# Side-chain swaps in a nanobody against glutamate racemase

The nanobody covers a largely helical surface of Vibrio vulnificus glutamate racemase, where hydrophobic side chains mix with charged ones beside a short loop. All structures and binding effects here are computed estimates, untested by experiment.

Target: MESSNQPNVLIFDSGVGGLSVFQEINKRLPEVNYYYLFDNQAYPYGELSQETLLARVEALVVKMTQQFAIDLVVIACNTASTIVLPTLRAKLPIPVVGVVPAIKPASLLANRAVGLIATPATVTRQYTHDLIRDFAHEKEVELLGSTRLVDIAEEKLRGRQVDQQELAMILKPMKHKVDVAVLGCTHFPLLKEEIQQVLGDEIILVDSGEAIARRVQSLLHQLSPQSTKTPWRIFSTAQPWDEAALNGSLKTMGFNAIELYPL

Starting nanobody: QVQLVESGGGLVQPGGRLRLSCAASGFTFRLMSMQWYRQSPGTERELVAAILSDGTVIDYGDSVKGRFTISRDNAKTTVYLEMNSLKPEDTATYYCSATDFLGQYWGRGTQVTVSS

This is the structural model for those sequences.
């Protein structure tokens, strides 16, 4: 039996960092029916070739949209978004929204210096340097790539305490160097309070979540809104580590337990 | 204001060659992925070729692979489609497209007719 007229939104990520994007969209659109899919089997995406990444994301997203009546797709992975959007938009009859590091708005807020906190893959890509060149050329820019920060966010979602001394060591290159810092990975807004505590209250943290949520709202405003809500569904291509603890956090966000969705 | 203007279409015999151009303005060209699409009457619009902002070609439609080449010139803010060994089934309106993370923009298209 087909669902009535409530919008179905798929949020796709390589891991669970895209839950930060989900949270921003849900603030604006609590009546949406959410589907979350993460490609745990091929995690981390930063280590994949562009060919493999494209093939996996296309296959998973197309399959998911065919199986469920999805009205809009969000690619909540910075790494994937730079590669997959042209192909997905060509193959899908529904809107596809991606993510990008919020360097332009951060530069407008900064008086002196902008920090970019991201994965090593994001920091080294030409696209990131082109963003800095075009939107932050008049500011000092500090780059910090860390895979460990991603892991800390994943651990936090499993109920683990964030080690503030470890976080301070990772963030040391940013401390006292910038007045605005971009959270350039969808995992990092999940650590926003901890990052703020380490960097100090004077530093403004910026992410892309609100801009993405506004775009989704704009696109869904053209659809009939309505609204039987929760529990929402979440899928993984392989069993995630410490799944029981992760499911505990997901339940508080309104999701069912993770369903396996192998490629 | 985003503007994409295609040119270079026309009538050509089978086996012939054409070069399509798409002049772009109203956005930061080097940050956009660019695509060519085509549409024949009674069919859906299909992807012909896609090129990322860094010049990496990520897709060719199966029917044009090996015959068509997409390229870009960031200094001229222009994307090109070199079409070789043209066939009657390549007859279509060809559209230029630009993609950012939040949306997609389209040109008005240019007609290519391959006729014996």
């Amino acid at each position: 039996m087909e669902s009535s007229n409530q919008p179905n939104v798929l949020i796709f990520d390589s891991g669970v960092g895209g839950l930060s994007v989900f949270q921003e969209i849900n603030k604006r659109l609590p009546e949406v029916n959410y589907y979350y899919l993460f490609d745990n089997q091929a995690y981390p995406y930063g280590e994949l070739s562009q060919e493999t990444l494209l093939a996996r994301v296309e296959a998973l997203v197309v399959k998911m949209t065919q199986q469920f009546a999805i009205d809009l797709v969000v690619i909540a992975c910075n790494t994937a978004s730079t590669i997959v959007l042209p192909t997905l938009r060509a193959k899908l009859p529904i809107p596809v929204v991606g993510v990008v590091p919020a360097i332009k708005p951060a530069s407008l807020l900064a008086n002196r210096a902008v920090g970019l906190i991201a994965t090593p893959a994001t920091v080294t890509r030409q696209y990131t340097h082109d963003l800095i060149r075009d939107f932050a050329h008049e500011k000092e820019v500090e780059l910090l790539g860390s895979t460990r920060l991603v892991d800390i966010a994943e651990e936090k979602l499993r109920g683990r305490q964030v080690d503030q001394q470890e976080l301070a060591m990772i963030l040391k290159p940013m401390k006292h160097k910038v007045d605005v810092a971009v959270l350039g990975c969808t995992h990092f807004p999940l650590l926003k309070e901890e990052i703020q505590q380490v960097l100090g209250d004077e530093i403004i943290l910026v992410d892309s979540g609100e801009a993405i949520a506004r775009r989704v709202q704009s696109l869904l405003h053209q659809l009939s809104p309505q609204s039987t809500k929760t529990p929402w569904r979440i899928f993984s291509t392989a069993q995630p580590w410490d799944e029981a603890a992760l499911n505990g956090s997901l339940k508080t966000m309104g999701f069912n337990a993770i369903e396996l969705y192998p490629l | 204001q985003v503007q994409l203007v295609e040119s270079g279409g026309g009538l050509v015999q089978p086996g012939g060659r054409l070069r399509l151009s798409c002049a772009a303005s109203g956005f930061t060209f080097r940050l956009m992925s660019m695509q060519w699409y085509r549409q024949s009457p009674g069919t859906e619009r299909e992807l012909v070729a896609a090129i990322l902002s860094d010049g990496t070609v990520i897709d060719y439609g199966d029917s044009v692979k090996g015959r068509f080449t997409i390229s870009r010139d960031n200094a001229k803010t222009t994307v090109y489609l070199e079409m070789n060994s043209l066939k009657p089934e390549d007859t279509a309106t060809y559209y230029c497209s630009a993609t950012d993370f939040l949306g997609q923009y389209w040109g008005r298209g240019t007609q290519v007719t391959v006729s014996s």

Numbering is sequential along each chain, with no antibody scheme applied. Each variant is built on and compared with the current lead, initially the starting nanobody.

## Q104Y

Problem: Does Q104Y reduce predicted affinity?

Solution: Yes, it reduces it. Binder Gln104, in CDR3, rests against target Arg89. Tyrosine leaves no reliable pose, perhaps because a rigid ring fits poorly where a flexible amide lay.

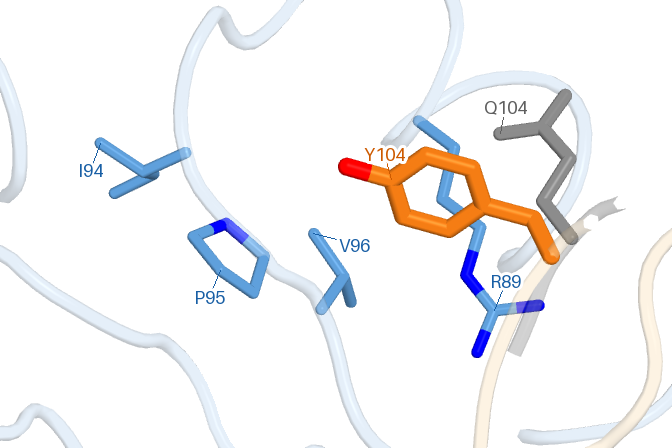
Q104Y near target Arg89, Ile94, Pro95 and Val96, with the old side chain gray, the new one orange and target residues blue. In every panel, a dashed line is a polar contact in that particular model; the text goes by what most predictions agree on, which may be fewer bonds.

## L31R

Problem: Does L31R leave the target more firmly bound in the model?

Solution: No, less firmly. Binder Leu31, in CDR1, nestles among target Tyr127, Asp130, Leu131, Asp134 and Phe135. Arginine yields no trustworthy placement despite the nearby aspartates, suggesting that compact hydrophobic contact matters more here.

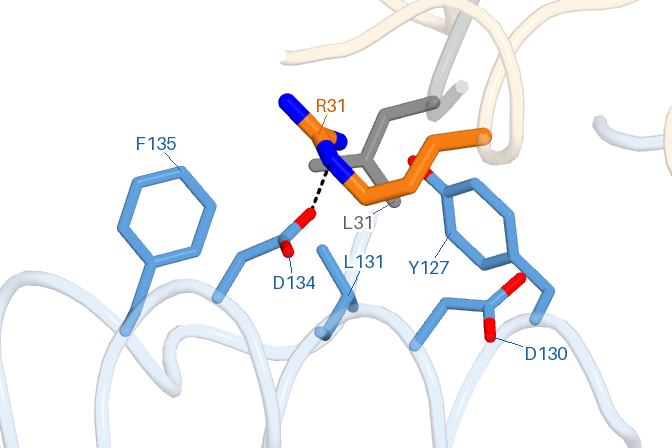
L31R among target Tyr127, Asp130, Leu131, Asp134 and Phe135.

## Q104K

Problem: Is Q104K predicted to help, hurt or be neutral?

Solution: It hurts. Replacing the binder's neutral glutamine brings a positive charge toward target Arg89, and the docking becomes uncertain. Repulsion may contribute, though uncharged tyrosine also loses here.

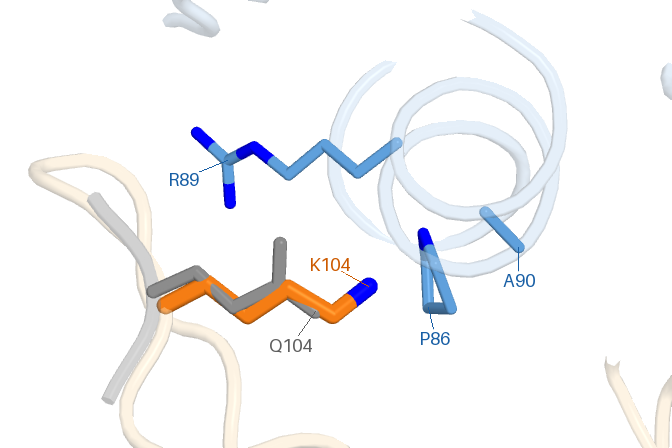
Q104K near target Pro86, Arg89 and Ala90.

## L31F

Problem: Does L31F push predicted affinity up or down?

Solution: Down. Phenylalanine keeps the binder position hydrophobic, yet no dependable pose emerges. Like arginine, it may be too large for leucine's niche by target Tyr127, Leu131 and Phe135.

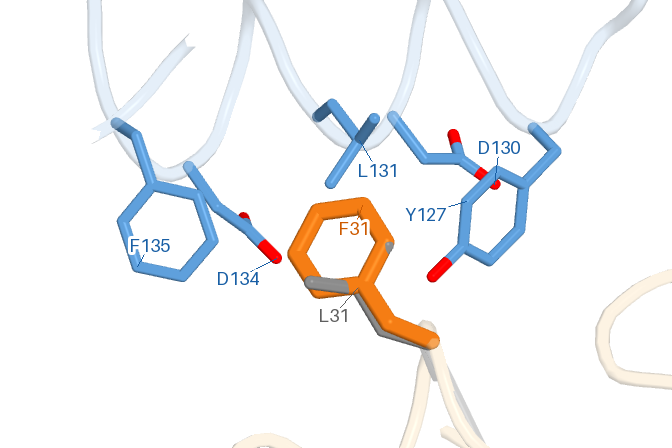
L31F laid onto the earlier design's pose, beside target Tyr127, Leu131 and Phe135.

## S53R

Problem: Is S53R likely to reinforce the modelled interaction?

Solution: No, it likely undermines it. The binder's small Ser53, in CDR2, touches target Tyr127. Arginine leaves the complex poorly defined, possibly for lack of room for a long, charged chain.

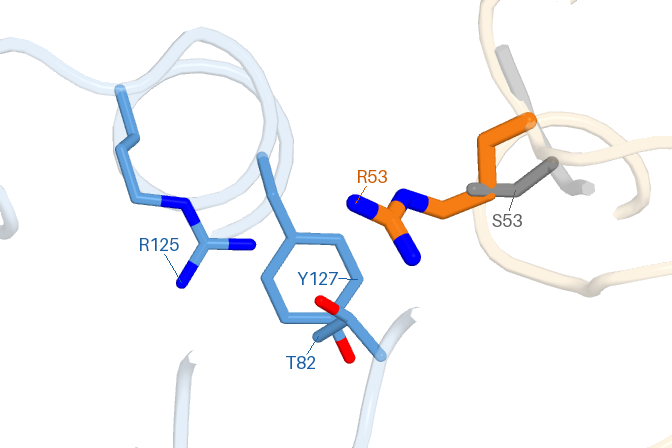
S53R near target Thr82, Arg125 and Tyr127.

## G103N

Problem: Is there any predicted binding benefit from G103N?

Solution: No benefit, no harm. Binder Gly103, in CDR3, hydrogen-bonds through its backbone to target Arg89. Asparagine keeps that bond and adds one to target Arg215, which may merely repay the cost of shedding water. Glycine stays.

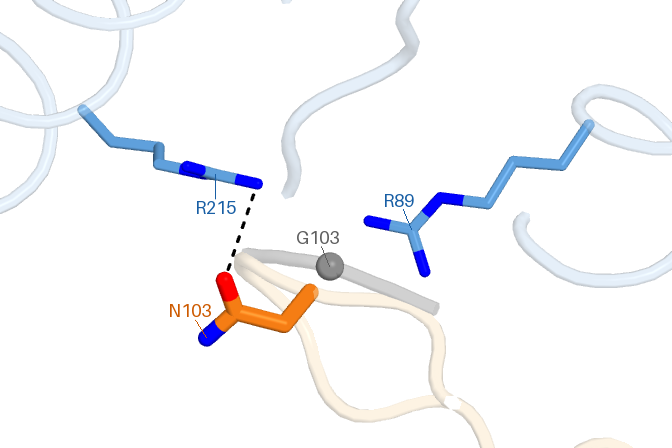
G103N with target Arg89 and Arg215.

## L52N

Problem: Does L52N lower the expected affinity?

Solution: Yes, it lowers it. Binder Leu52, in CDR2, lies against target Ile83. Asparagine is similar in size but polar, and gives no convincing pose, probably because an amide is a poor partner for isoleucine.

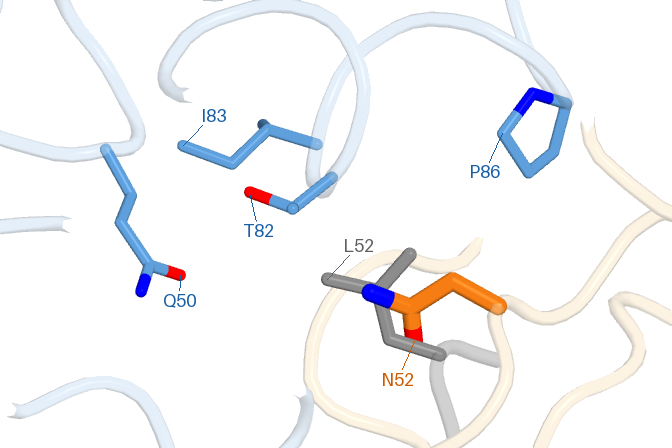
L52N near target Gln50, Thr82, Ile83 and Pro86.

## G103V

Problem: Is the target predicted to be held more firmly with G103V?

Solution: No, less firmly. The model cannot place this variant with confidence. Since asparagine is tolerated, valine's branching next to the backbone may be the trouble, straining the binder segment that bonds to target Arg89.

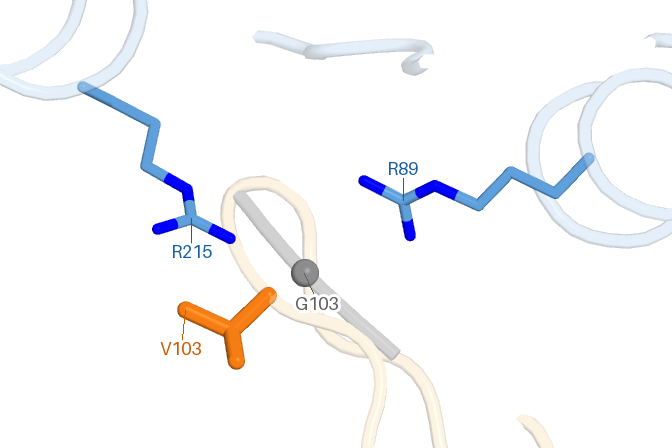
G103V with target Arg89 and Arg215.

## G103Y

Problem: How does G103Y rate in the prediction: helpful, harmful or neutral?

Solution: Helpful, and it becomes the current lead. The binder keeps glycine's backbone bond to target Arg89, while the tyrosine settles against target Arg215. Aromatic rings pair well with arginine's flat, charged end, which may give tyrosine an advantage over asparagine and valine.

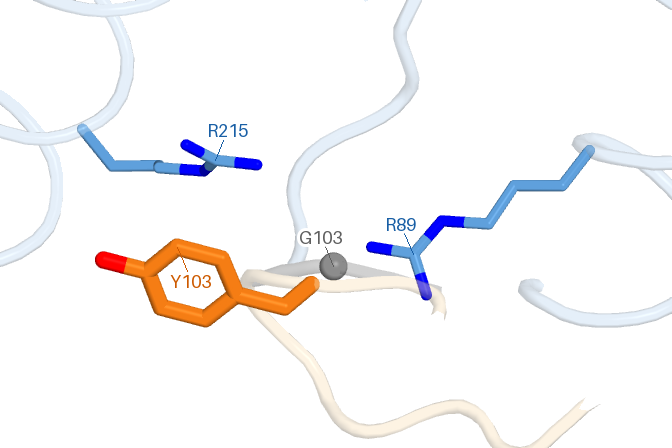
G103Y with target Arg89 and Arg215.

## L102F

Problem: Which way does L102F move the computed affinity?

Solution: Up, and the swap is kept. Binder Leu102, in CDR3, touches target Arg215 and bonds to it through the backbone. Phenylalanine preserves both interactions and also reaches target Val97, Ala211 and Ile212, apparently filling a hydrophobic patch that leucine leaves uncovered.

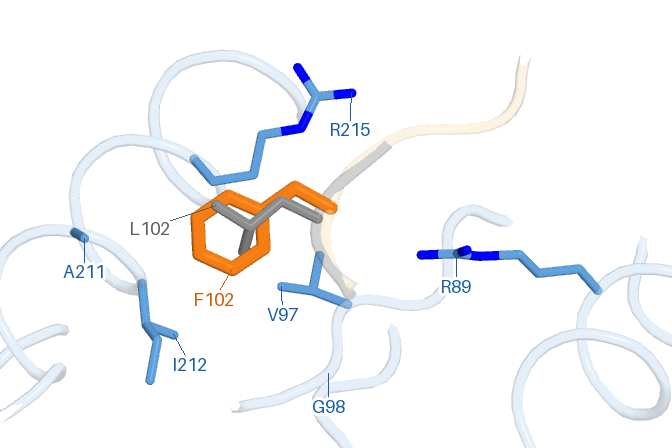
L102F among target Val97, Ala211, Ile212 and Arg215.

## T99D

Problem: Is T99D expected to strengthen the interaction?

Solution: Yes, and it joins the current lead. Binder Thr99, in CDR3, simply touches target Arg89. Aspartate retains the contact and adds a salt bridge, the likely source of the gain. Binder Leu52 also picks up target Pro86.

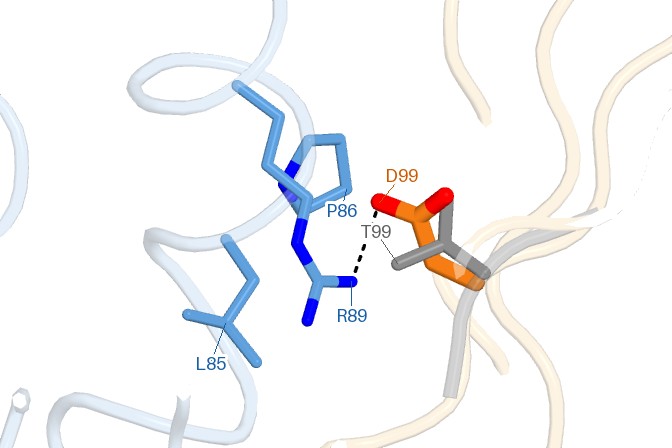
T99D near target Leu85, Pro86 and Arg89.

## D99Y

Problem: Does D99Y offer any predicted binding benefit?

Solution: None. It is a severe liability, and no credible pose remains. Tyrosine removes the binder's charge partner for target Arg89, and it may also crowd a site that accepts the smaller threonine and aspartate.

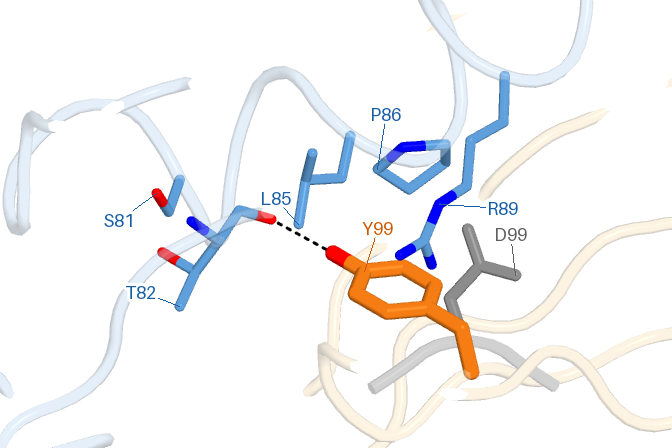
D99Y near target Thr82, Leu85, Pro86 and Arg89.

## F101W

Problem: Does F101W reduce the modelled affinity?

Solution: No, it raises it, giving a new current lead. Binder Phe101, in CDR3, contacts the target's Gly98, Val99 and Val100 loop, with backbone bonds to target Arg89 and Gly98. Tryptophan keeps these but loses target Ser81, Thr82, Leu85 and Tyr127, while binder Ser53 renews its contact with Tyr127. The broader ring may cover the loop better, but the contacts do not clearly explain the gain.

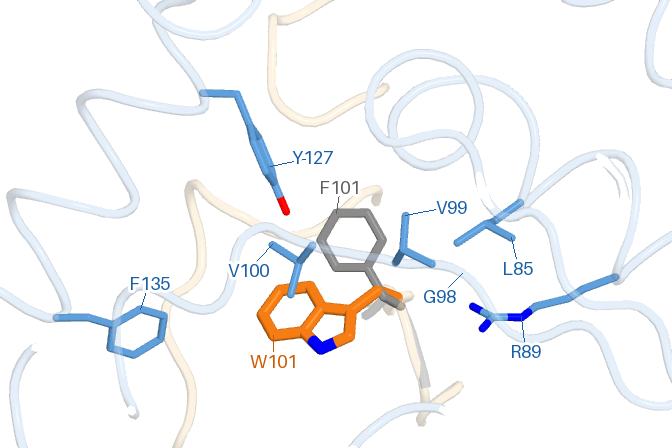
F101W among target Arg89, Gly98, Val99, Val100 and Tyr127.

## L52F

Problem: Does L52F give a firmer predicted grip than the current lead has?

Solution: No, a far weaker one. Binder Leu52 now meets target Ile83 and Pro86, whereas phenylalanine leaves the docking unresolved. Together with the asparagine variant, this suggests a site that needs both leucine's hydrophobicity and its modest size.

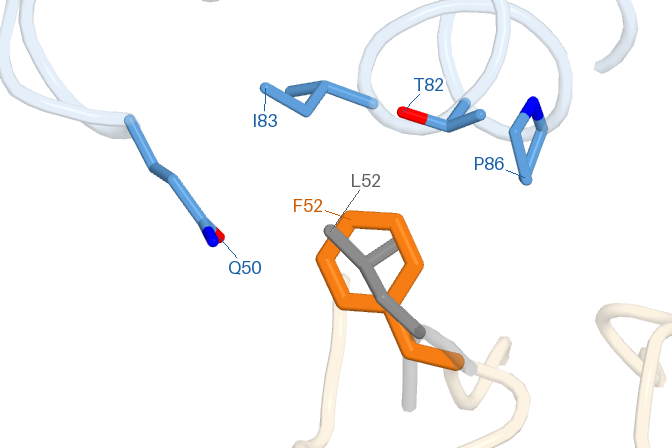
L52F near target Gln50, Thr82, Ile83 and Pro86.

## S33R

Problem: By prediction, does S33R help, hurt or change nothing?

Solution: It hurts badly. Binder Ser33, in CDR1, touches target Pro86. Arginine instead contacts target Leu85 and bonds to the backbone of target Ser81 and Thr82, but brings its charge close to target Arg89.

Binder Tyr37 and Asp59 gain hydrogen bonds to target Pro86 and Thr87, respectively. However, binder Thr28 loses target Asp134, and binder Arg30 loses its packing against target Asp130 and Arg133. Repulsion and a shifted fit plausibly outweigh the new bonds.

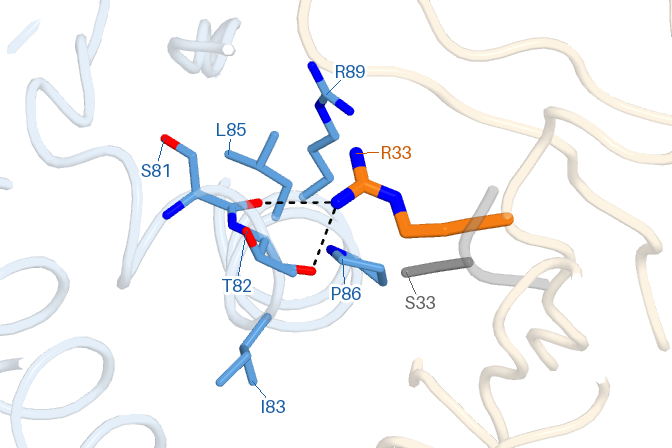
S33R near target Ser81, Thr82, Leu85, Pro86 and Arg89.

## S33D

Problem: Does S33D send predicted affinity up or down?

Solution: Far down. Aspartate in place of the binder's serine gives no reliable pose. With both charges faring poorly, the space beside target Pro86 seems to suit a small, neutral side chain.

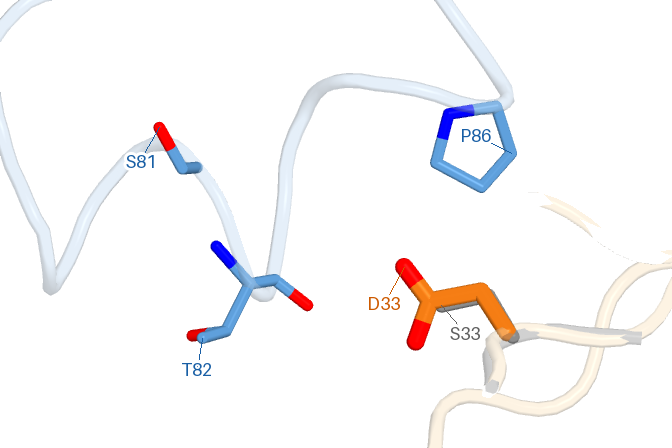
S33D laid onto the earlier design's pose, beside target Ser81, Thr82 and Pro86.

## The resulting design

The best design carries T99D/F101W/L102F/G103Y, all in CDR3. It is predicted to bind far better than the start, with a confidently modelled interface.

Final nanobody: QVQLVESGGGLVQPGGRLRLSCAASGFTFRLMSMQWYRQSPGTERELVAAILSDGTVIDYGDSVKGRFTISRDNAKTTVYLEMNSLKPEDTATYYCSADDWFYQYWGRGTQVTVSS

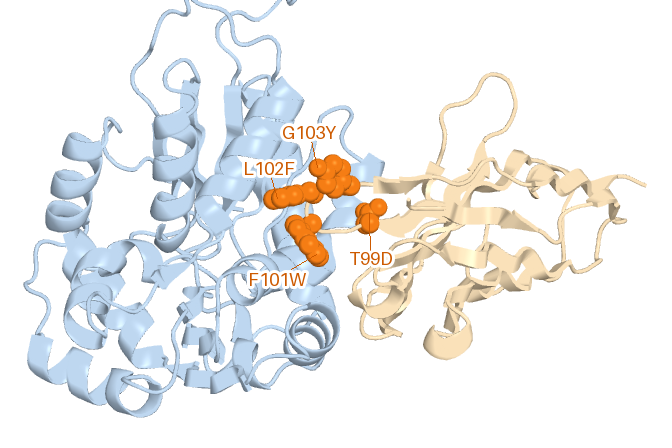
The whole final complex, with the target pale blue, the binder pale orange and side chains that differ from the start as orange spheres.

## What this target wants

The predictions favor a CDR3 that pairs a short acid at binder position 99 with target Arg89 and keeps its backbone bonds to target Arg89, Gly98 and Arg215. Aromatic side chains suit the nearby binder positions: Trp101 on the target loop, Phe102 by target Val97, Ala211 and Ile212, and Tyr103 against target Arg215.

Elsewhere, they favor the original residues. Binder Leu31 and Leu52 supply medium-sized hydrophobic contacts, Ser33 and Ser53 stay small and neutral, and Gln104 lies against target Arg89.

They argue against rings at binder positions 31, 52, 99 and 104, positive charge at 31, 53 and 104, either charge at 33, asparagine at 52 and valine at 103.